# Recognition of a helical surface on a clostridial MazG-like protein

A leucine near the end of a helix marks this site on the target, a MazG-like family protein from Clostridium. The starting design, an 88-residue minibinder, surrounds it with side chains from two helices and hydrogen bonds to its backbone from a loop.

Target sequence: MENNQDLKIMVDDIEMLLDGILLSGVSVTLGGTLREVNRLAVSCDKFGLKEGASMLFKLEEALKMKRHSLNFDLDEVVKILAVLGSYVSLIKDKMKKL

Starting binder sequence: MSKKKEFAKLARKLLQELAAAGASSEELKIVYLLIQVIAAYFNPSKNKEVKKEVKANKKKVVKIIKNSPKAQKIIKKLMKIVKKIEKQ

A model of the two together, with the target as the first chain:
């Protein structure tokens, strides 16, 4: 990665996003949160982090469904939170070895 | 440093550990709901439905946690953090 600082900022922002969702609960998703999820998904894609981008785009879609309906797939959202958390941890571990 | 931030990181780690241990999406959801019940002491995200669902699935939650010493350790840490926040 040629710009380690930008990658570090993005990964930290993803971590903060996940922590914020867990603290407030999925049911209290704000429009600002949705915009941040999209921004980070696009950023992941630009960094070539295809799996991260895919997970964040899926998270965005699921949270949009929640804002419009109580019948959204909470099982899927929680799974994404867990898997994305693991993904972020792996990236952070690789960055420490650089 | 924020006790809430420490709580969030441990909660995320709990879900990660259970997912790695093979917990189903339904089981992960139930543990997530447990996290929300625990967080109720400092988080206004309250839901009678959440408490009801956790209660209805108590045996599944106990079984998942009983089979994971790492999960048990994390849950103990989560409870300690909540107790510290209650004193403030």
């Amino acid at each position: 990665m040629e710009n380690n600082q930008d990658l570090k900022i993005m990964v930290d922002d993803i971590e903060m996003l996940l922590d914020g969702i867990l603290l407030s609960g999925v049911s209290v998703t704000l429009g600002g949160t949705l915009r941040e999820v999209n921004r980070l998904a696009v950023s992941c894609d630009k960094f070539g982090l295809k799996e991260g981008a895919s997970m964040l785009f899926k998270l965005e879609e699921a949270l949009k469904m929640k804002r419009h309906s109580l019948n959204f797939d909470l099982d899927e959202v929680v799974k994404i939170l867990a898997v994305l958390g693991s993904y972020v941890s792996l990236i952070k571990d690789k960055m420490k070895k650089l | 440093m924020s006790k809430k931030k420490e709580f969030a990181k441990l909660a995320r780690k709990l879900l990660q550990e259970l997912a790695a241990a093979g917990a189903s999406s339904e089981e992960l959801k139930i543990v997530y709901l447990l996290i929300q019940v625990i967080a109720a002491y400092f988080n206004p995200s309250k839901n009678k439905e959440v408490k009801k669902e956790v209660k209805a699935n108590k045996k599944k939650v106990v079984k998942i946690i009983k089979n994971s010493p790492k999960a048990q350790k994390i849950i103990k840490k989560l409870m300690k953090i909540v107790k510290k926040i209650e004193k403030q």

The leucine is target Leu23. Beside it, target Leu22, Val26, Leu74 and Val78 form a nonpolar patch covered by Tyr32 of binder helix 2. Salt bridges flank the patch, joining binder Arg12 to target Glu15 and Asp19, and binder Lys29 to target Asp75.

All structures here are predicted, and every effect is calculated from the modelled interface rather than measured. Each mutant is made from and compared with the reference, the best design up to that point.

## The acidic rim and the surface around target Ala82

The first mutant combines K9N with E26N, and computed binding goes down. Binder Lys9, in helix 1, only grazes target Asp19, while Glu26, in helix 2, grazes target Asp75. The asparagines are just as peripheral, so the contacts offer little explanation, although losing a positive charge near an acidic surface may matter.

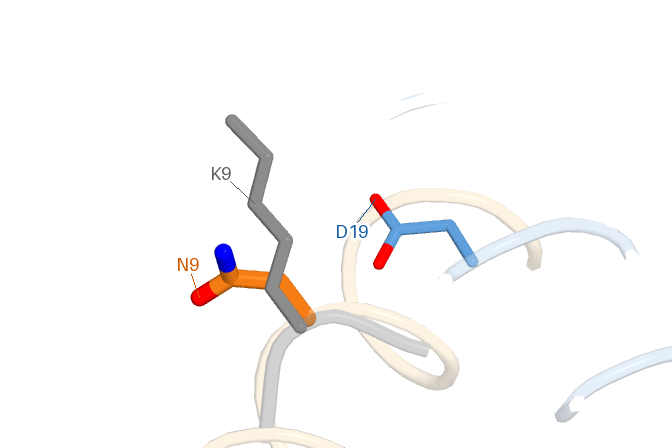
The K9N substitution beside target Asp19, with the old side chain in gray, the new one in orange and the target residue in blue. Only one of the repeated predictions is pictured each time, with dashes for its possible hydrogen bonds; the text goes by what most predictions agree on, which may be fewer bonds.

K9R with L28W is disfavored by the calculation. In binder helix 2, Leu28 rests against target Lys79, and tryptophan extends that contact to Val78 and Ala82. Binder Arg9 finds no stable partner, and Phe7 replaces Lys4 against target Leu23. The bulky indole may shift how the binder sits, but its effect cannot be separated from the loss of Lys9.

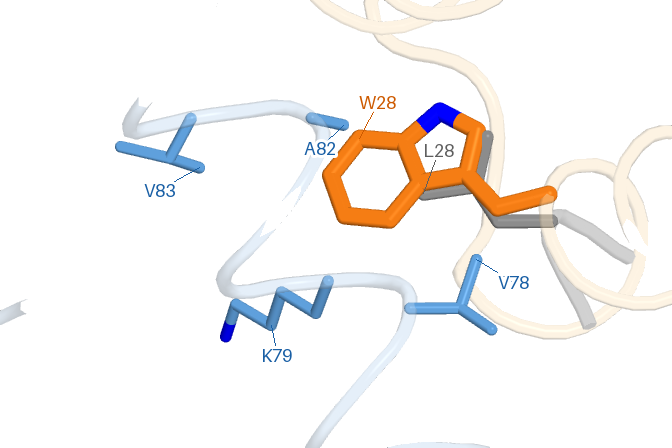
L28W with target Val78, Lys79, Ala82 and Val83.

The pair A19N and A20Q is predicted to be beneficial. These helix 1 alanines offer only a glancing contact, from position 19 to target Ala82. The new Asn19 lies against that residue and hydrogen bonds to target Lys79, while Gln20 bonds to target Ser86. The amides plausibly help by reaching polar groups that a methyl cannot engage, even as binder Ser25 loosens from target Asp75. Both substitutions enter the reference.

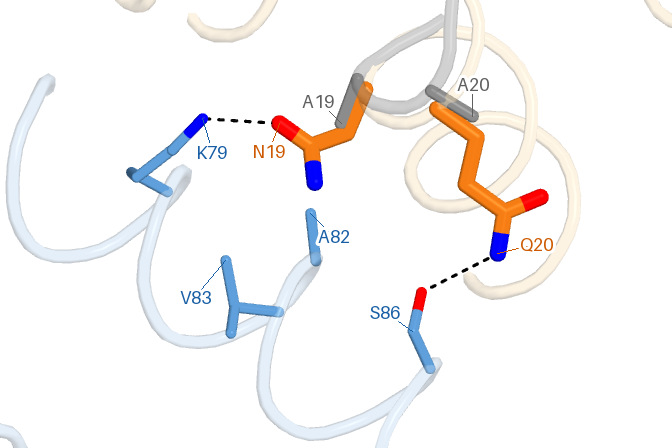
A19N and A20Q opposite target Lys79, Ala82, Val83 and Ser86.

## The nonpolar patch and its charged borders

With A8E and Y32G, computed binding goes down sharply. The mutant cannot be placed reliably on the target, so any explanation rests on the old contacts. Glycine removes the ring that covers the nonpolar patch and the hydrogen bond to the backbone of target Val26, and it may weaken helix 2. In helix 1, glutamate puts a negative charge where Ala8 meets target Asp19. Either change could be responsible.

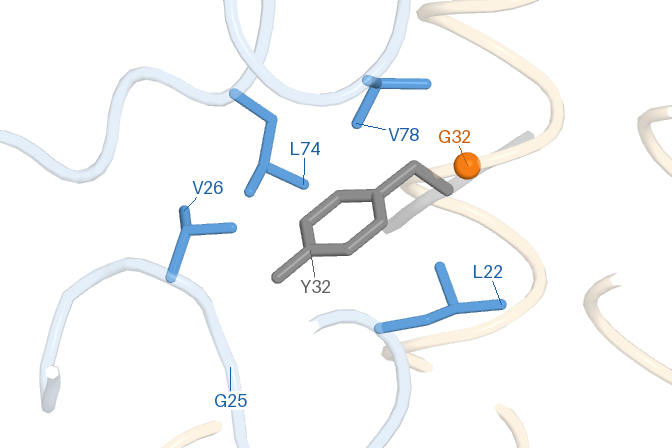
Y32G amid target Leu22, Gly25, Val26, Leu74 and Val78.

The calculation strongly disfavors N19A combined with S25E. Restoring alanine removes the hydrogen bond to target Lys79. Glu25, in binder helix 2, forms a salt bridge with that lysine but also presses close to the like charge of target Asp75, and binder Leu28 loses its contact with the lysine. The new ion pair apparently cannot repay these costs.

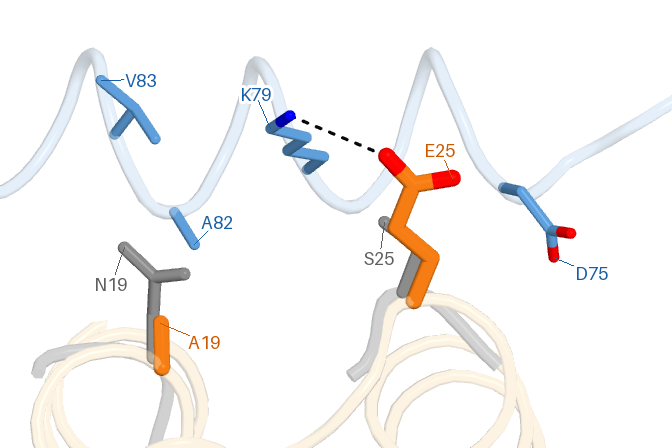
S25E and N19A with target Asp75, Lys79 and Ala82.

R12L together with E26Y is predicted to be neutral, and the reference stays. In helix 1, leucine gives up the arginine's salt bridges to target Glu15 and Asp19, keeps contact with Leu18 and Leu22, and adds Leu81 and Gly85. Binder Lys9 now pairs with target Glu15, while Tyr26 remains at the margin. Nonpolar burial and a substitute salt bridge may balance what is lost.

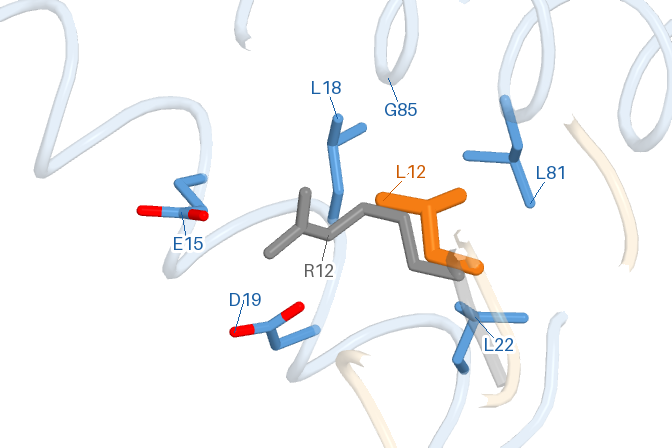
R12L among target Glu15, Leu18, Asp19, Leu22, Leu81 and Gly85.

K5Q and K29R leave computed binding essentially unchanged, and neither is kept. Binder position 5, in helix 1, has no lasting target contact with either side chain. In helix 2, Arg29 does what lysine does, lying against target Leu74 and Asp75 and forming a salt bridge with the aspartate. Either cation appears to serve in this setting.

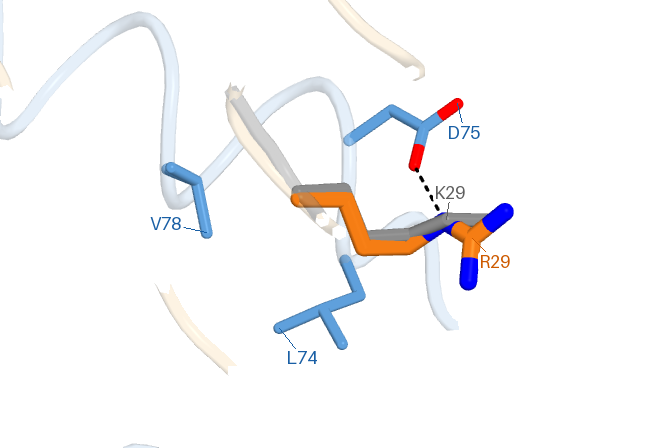
K29R beside target Leu74, Asp75 and Val78.

The mutant carrying L15I and N19Q is strongly disfavored. In binder helix 1, Leu15 touches target Leu22 and Val78, whereas isoleucine touches Val78 and Ala82. Binder Gln19 stays on target Ala82 but fails to bond to Lys79, which also loses contact with binder Leu28. Both substitutions are chemically conservative, which suggests that side-chain branching, amide reach or both are tightly constrained here.

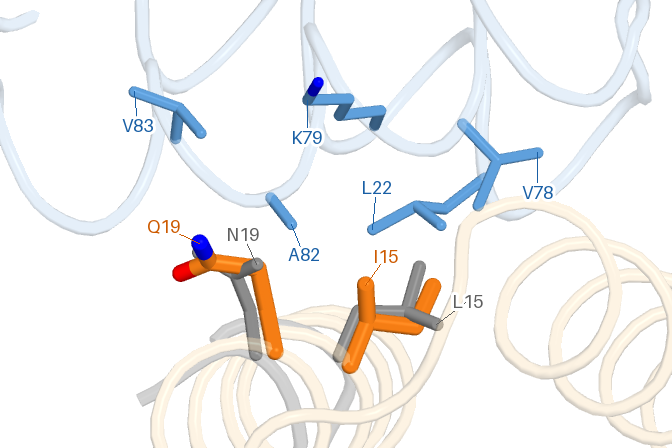
L15I and N19Q facing target Leu22, Val78, Lys79 and Ala82.

## Along the target helix from Asp75 to Ser89

When E26K is paired with N47D, computed binding goes up. Binder position 26 still only brushes target Asp75, and loop position 47 has no persistent partner before or after, so direct contacts do not account for the gain. Replacing an acid with a base near the aspartate may improve the electrostatics, though neither substitution is tested alone. Both are carried forward.

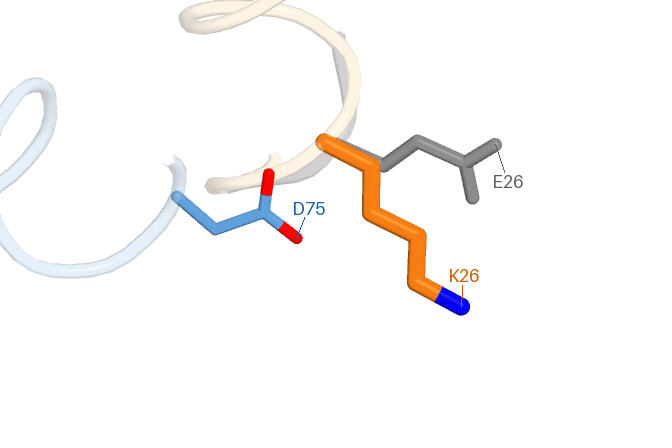
E26K near target Asp75.

Q16Y with N19Q is predicted to be highly deleterious. In the current reference, Gln16 of helix 1 lies over target Gly85 and Ser86 and hydrogen bonds to Ser89. Tyrosine retains only the Ser86 contact, and binder Gln19 again misses the bond to target Lys79. Binder Tyr32 also moves its backbone hydrogen bond from target Val26 to Ile21, suggesting that the disturbance spreads to the nonpolar patch.

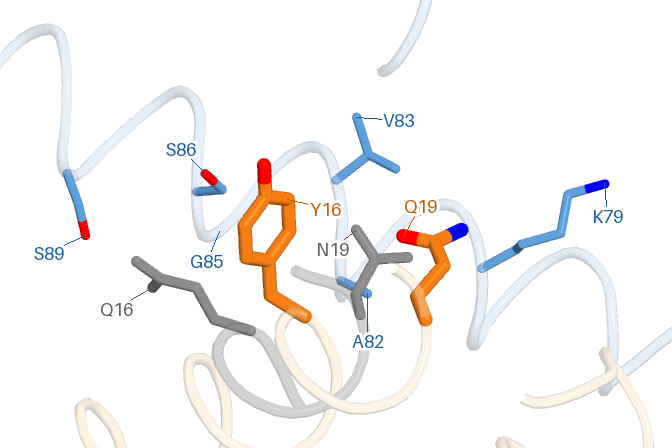
Q16Y and N19Q along target Lys79, Ala82, Gly85, Ser86 and Ser89.

Combining K29R with N43D lowers computed binding. Arg29 preserves the salt bridge to target Asp75. In the binder loop, Asn43 hydrogen bonds to the backbone of target Leu23, a bond that aspartate loses, probably because a carboxylate cannot donate a hydrogen. This seems the likelier cause, although binder Lys46 picks up a bond to the same residue's backbone.

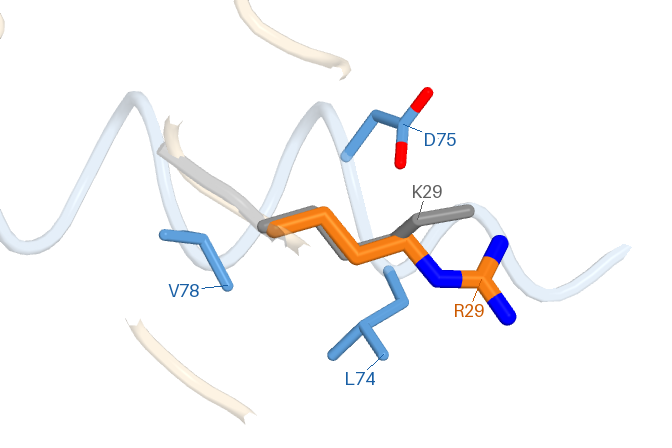
K29R with target Leu74, Asp75 and Val78.

The calculation disfavors Q16N with S25N. One methylene shorter than glutamine, binder Asn16 still touches target Ser86 but loses Gly85 and the bond to Ser89. Binder position 25 meanwhile moves its contact from target Asp75 to Lys79. Insufficient reach at position 16 is a reasonable reading, with the share of Asn25 unresolved.

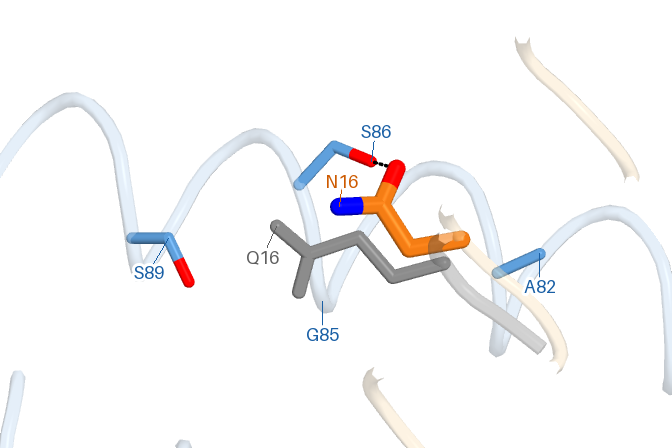
Q16N opposite target Ala82, Gly85, Ser86 and Ser89.

## Around target Leu22 and Leu23

K13L and Q36D together are favored by the calculation. Position 13, in binder helix 1, stays clear of the target. In helix 2, Gln36 hydrogen bonds to the backbone of target Leu22, whereas aspartate merely skims Gly25. Binder Ala8 and Ala39 now meet target Leu23 as binder Phe42 leaves it; Leu15 gains target Ala82, and Arg12 loses target Leu22. This repacking may outweigh the lost bond, though which substitution drives it is unknown. The mutant becomes the reference.

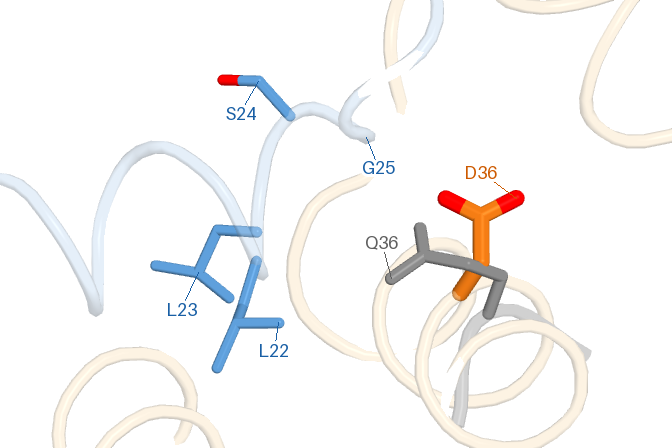
Q36D beside target Leu22, Leu23, Ser24 and Gly25.

For Q16R with I35G, computed binding falls steeply. The prediction yields no dependable arrangement of the complex. Glycine removes the helix 2 side chain that rests on target Leu22 and may loosen the helix itself, while arginine replaces the amide bonded to target Ser89. Damage at either position, or both, is plausible.

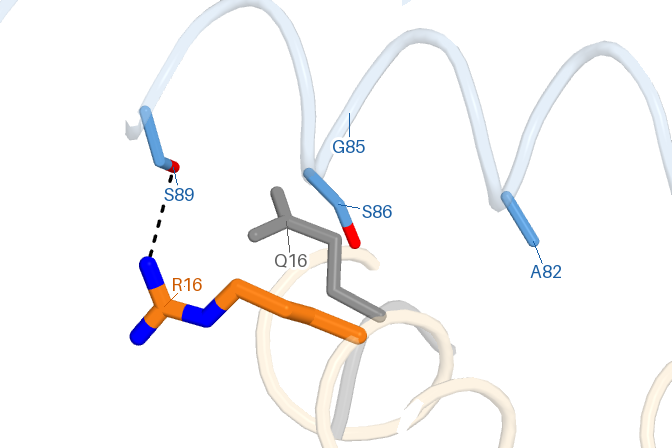
Q16R with target Ala82, Gly85, Ser86 and Ser89.

## The polar flanks and the end of binder helix 2

N19Y with K29R is predicted to be deleterious. Binder Tyr19 spreads over target Ala82, Val83 and Ser86 but gives up the hydrogen bond to Lys79. Arg29 keeps its salt bridge, while binder Leu15 shifts from target Val78 to Leu22. Every replacement of Asn19 so far loses the same bond and belongs to a disfavored mutant, which suggests that broader contact is a poor substitute for it.

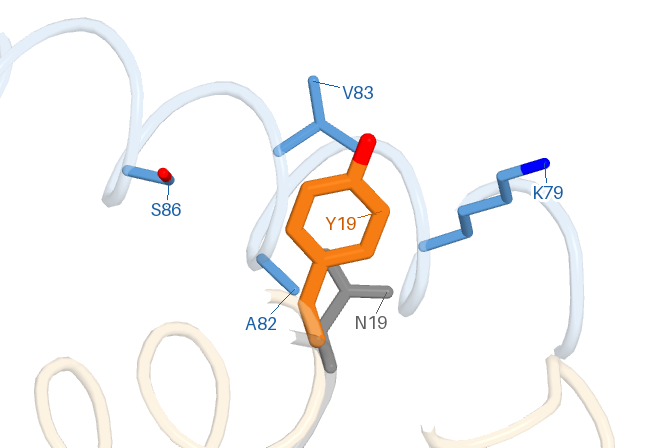
N19Y against target Lys79, Ala82, Val83 and Ser86.

With Q16K and K29R, computed binding goes down. Binder Lys16 covers target Gly85 and Ser86 as glutamine does, yet makes no bond to Ser89, so length alone seems insufficient. Arg29 remains paired with target Asp75. Farther away, target Leu23 loses its contact with binder Ala8 and its bond from Asn43, while gaining binder Phe7; these shifts may also contribute.

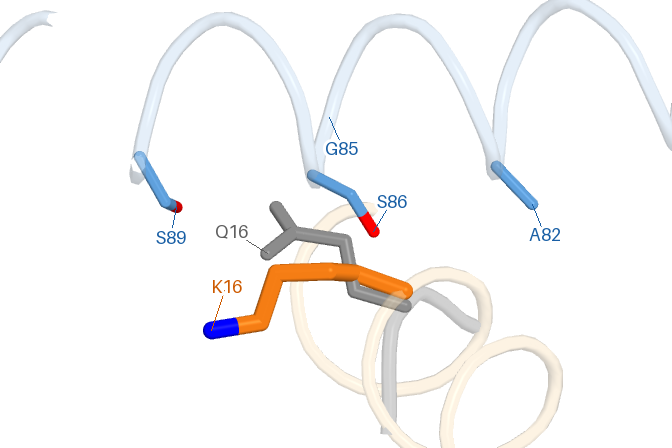
Q16K near target Ala82, Gly85, Ser86 and Ser89.

The pair K29R and F42L is disfavored. Arg29 again holds target Asp75. At the end of binder helix 2, Phe42 has no stable target contact in this reference, and leucine only grazes target Leu23. However, binder Ala8 and Ala39 both withdraw from that residue, and Leu15 leaves target Ala82. The phenylalanine may support this packing indirectly, though a cost from Arg29 cannot be excluded.

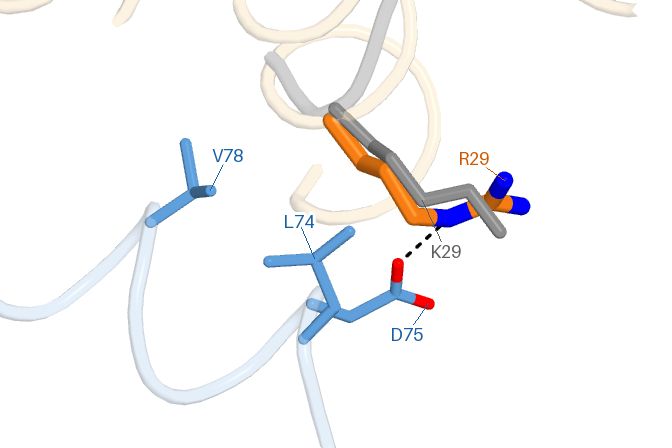
K29R alongside target Leu74, Asp75 and Val78.

## The interface as a whole

The best design is the reference established by K13L and Q36D, which also carries A19N, A20Q, E26K and N47D. The calculation strongly favors it over the starting design, and its interface is predicted with confidence.

Final binder sequence: MSKKKEFAKLARLLLQELNQAGASSKELKIVYLLIDVIAAYFNPSKDKEVKKEVKANKKKVVKIIKNSPKAQKIIKKLMKIVKKIEKQ

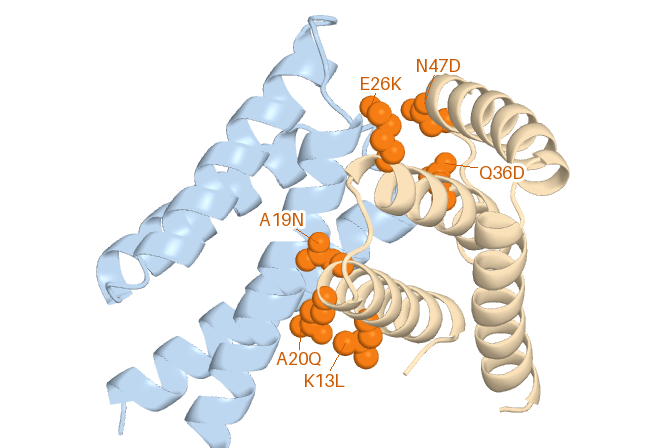
The whole final complex, with the target in pale blue, the binder in pale orange and side chains that differ from the start as orange spheres.

The predictions favor a binder that covers the target's nonpolar surface with closely fitted side chains. Binder Tyr32 spans target Leu22, Val26, Leu74 and Val78, supported by Ile35 on target Leu22 and Leu15 on target Val78 and Ala82. Small binder residues, Ala8 and Ala39, accommodate target Leu23. From helix 3, Val50 meets target Val28 and Glu53 bonds to target Ser27.

Around this core, the calculation prefers amides of particular lengths: Gln16 for target Ser89, Asn19 for target Lys79, Gln20 for target Ser86 and Asn43 for the backbone of target Leu23. Cations suit the acidic rim, with Lys29 at target Asp75, Lys26 nearby, and Arg12 at target Glu15 and Asp19, although leucine at position 12 is tolerated in one pairing.

Because the substitutions come in pairs, these individual assignments are inferences. On that basis, the predictions favor avoiding glycine at binder positions 32 and 35, acids at 8, 25 and 43, bulky aromatics at 16, 19 and 28, and even conservative replacements of Leu15, Gln16 and Asn19.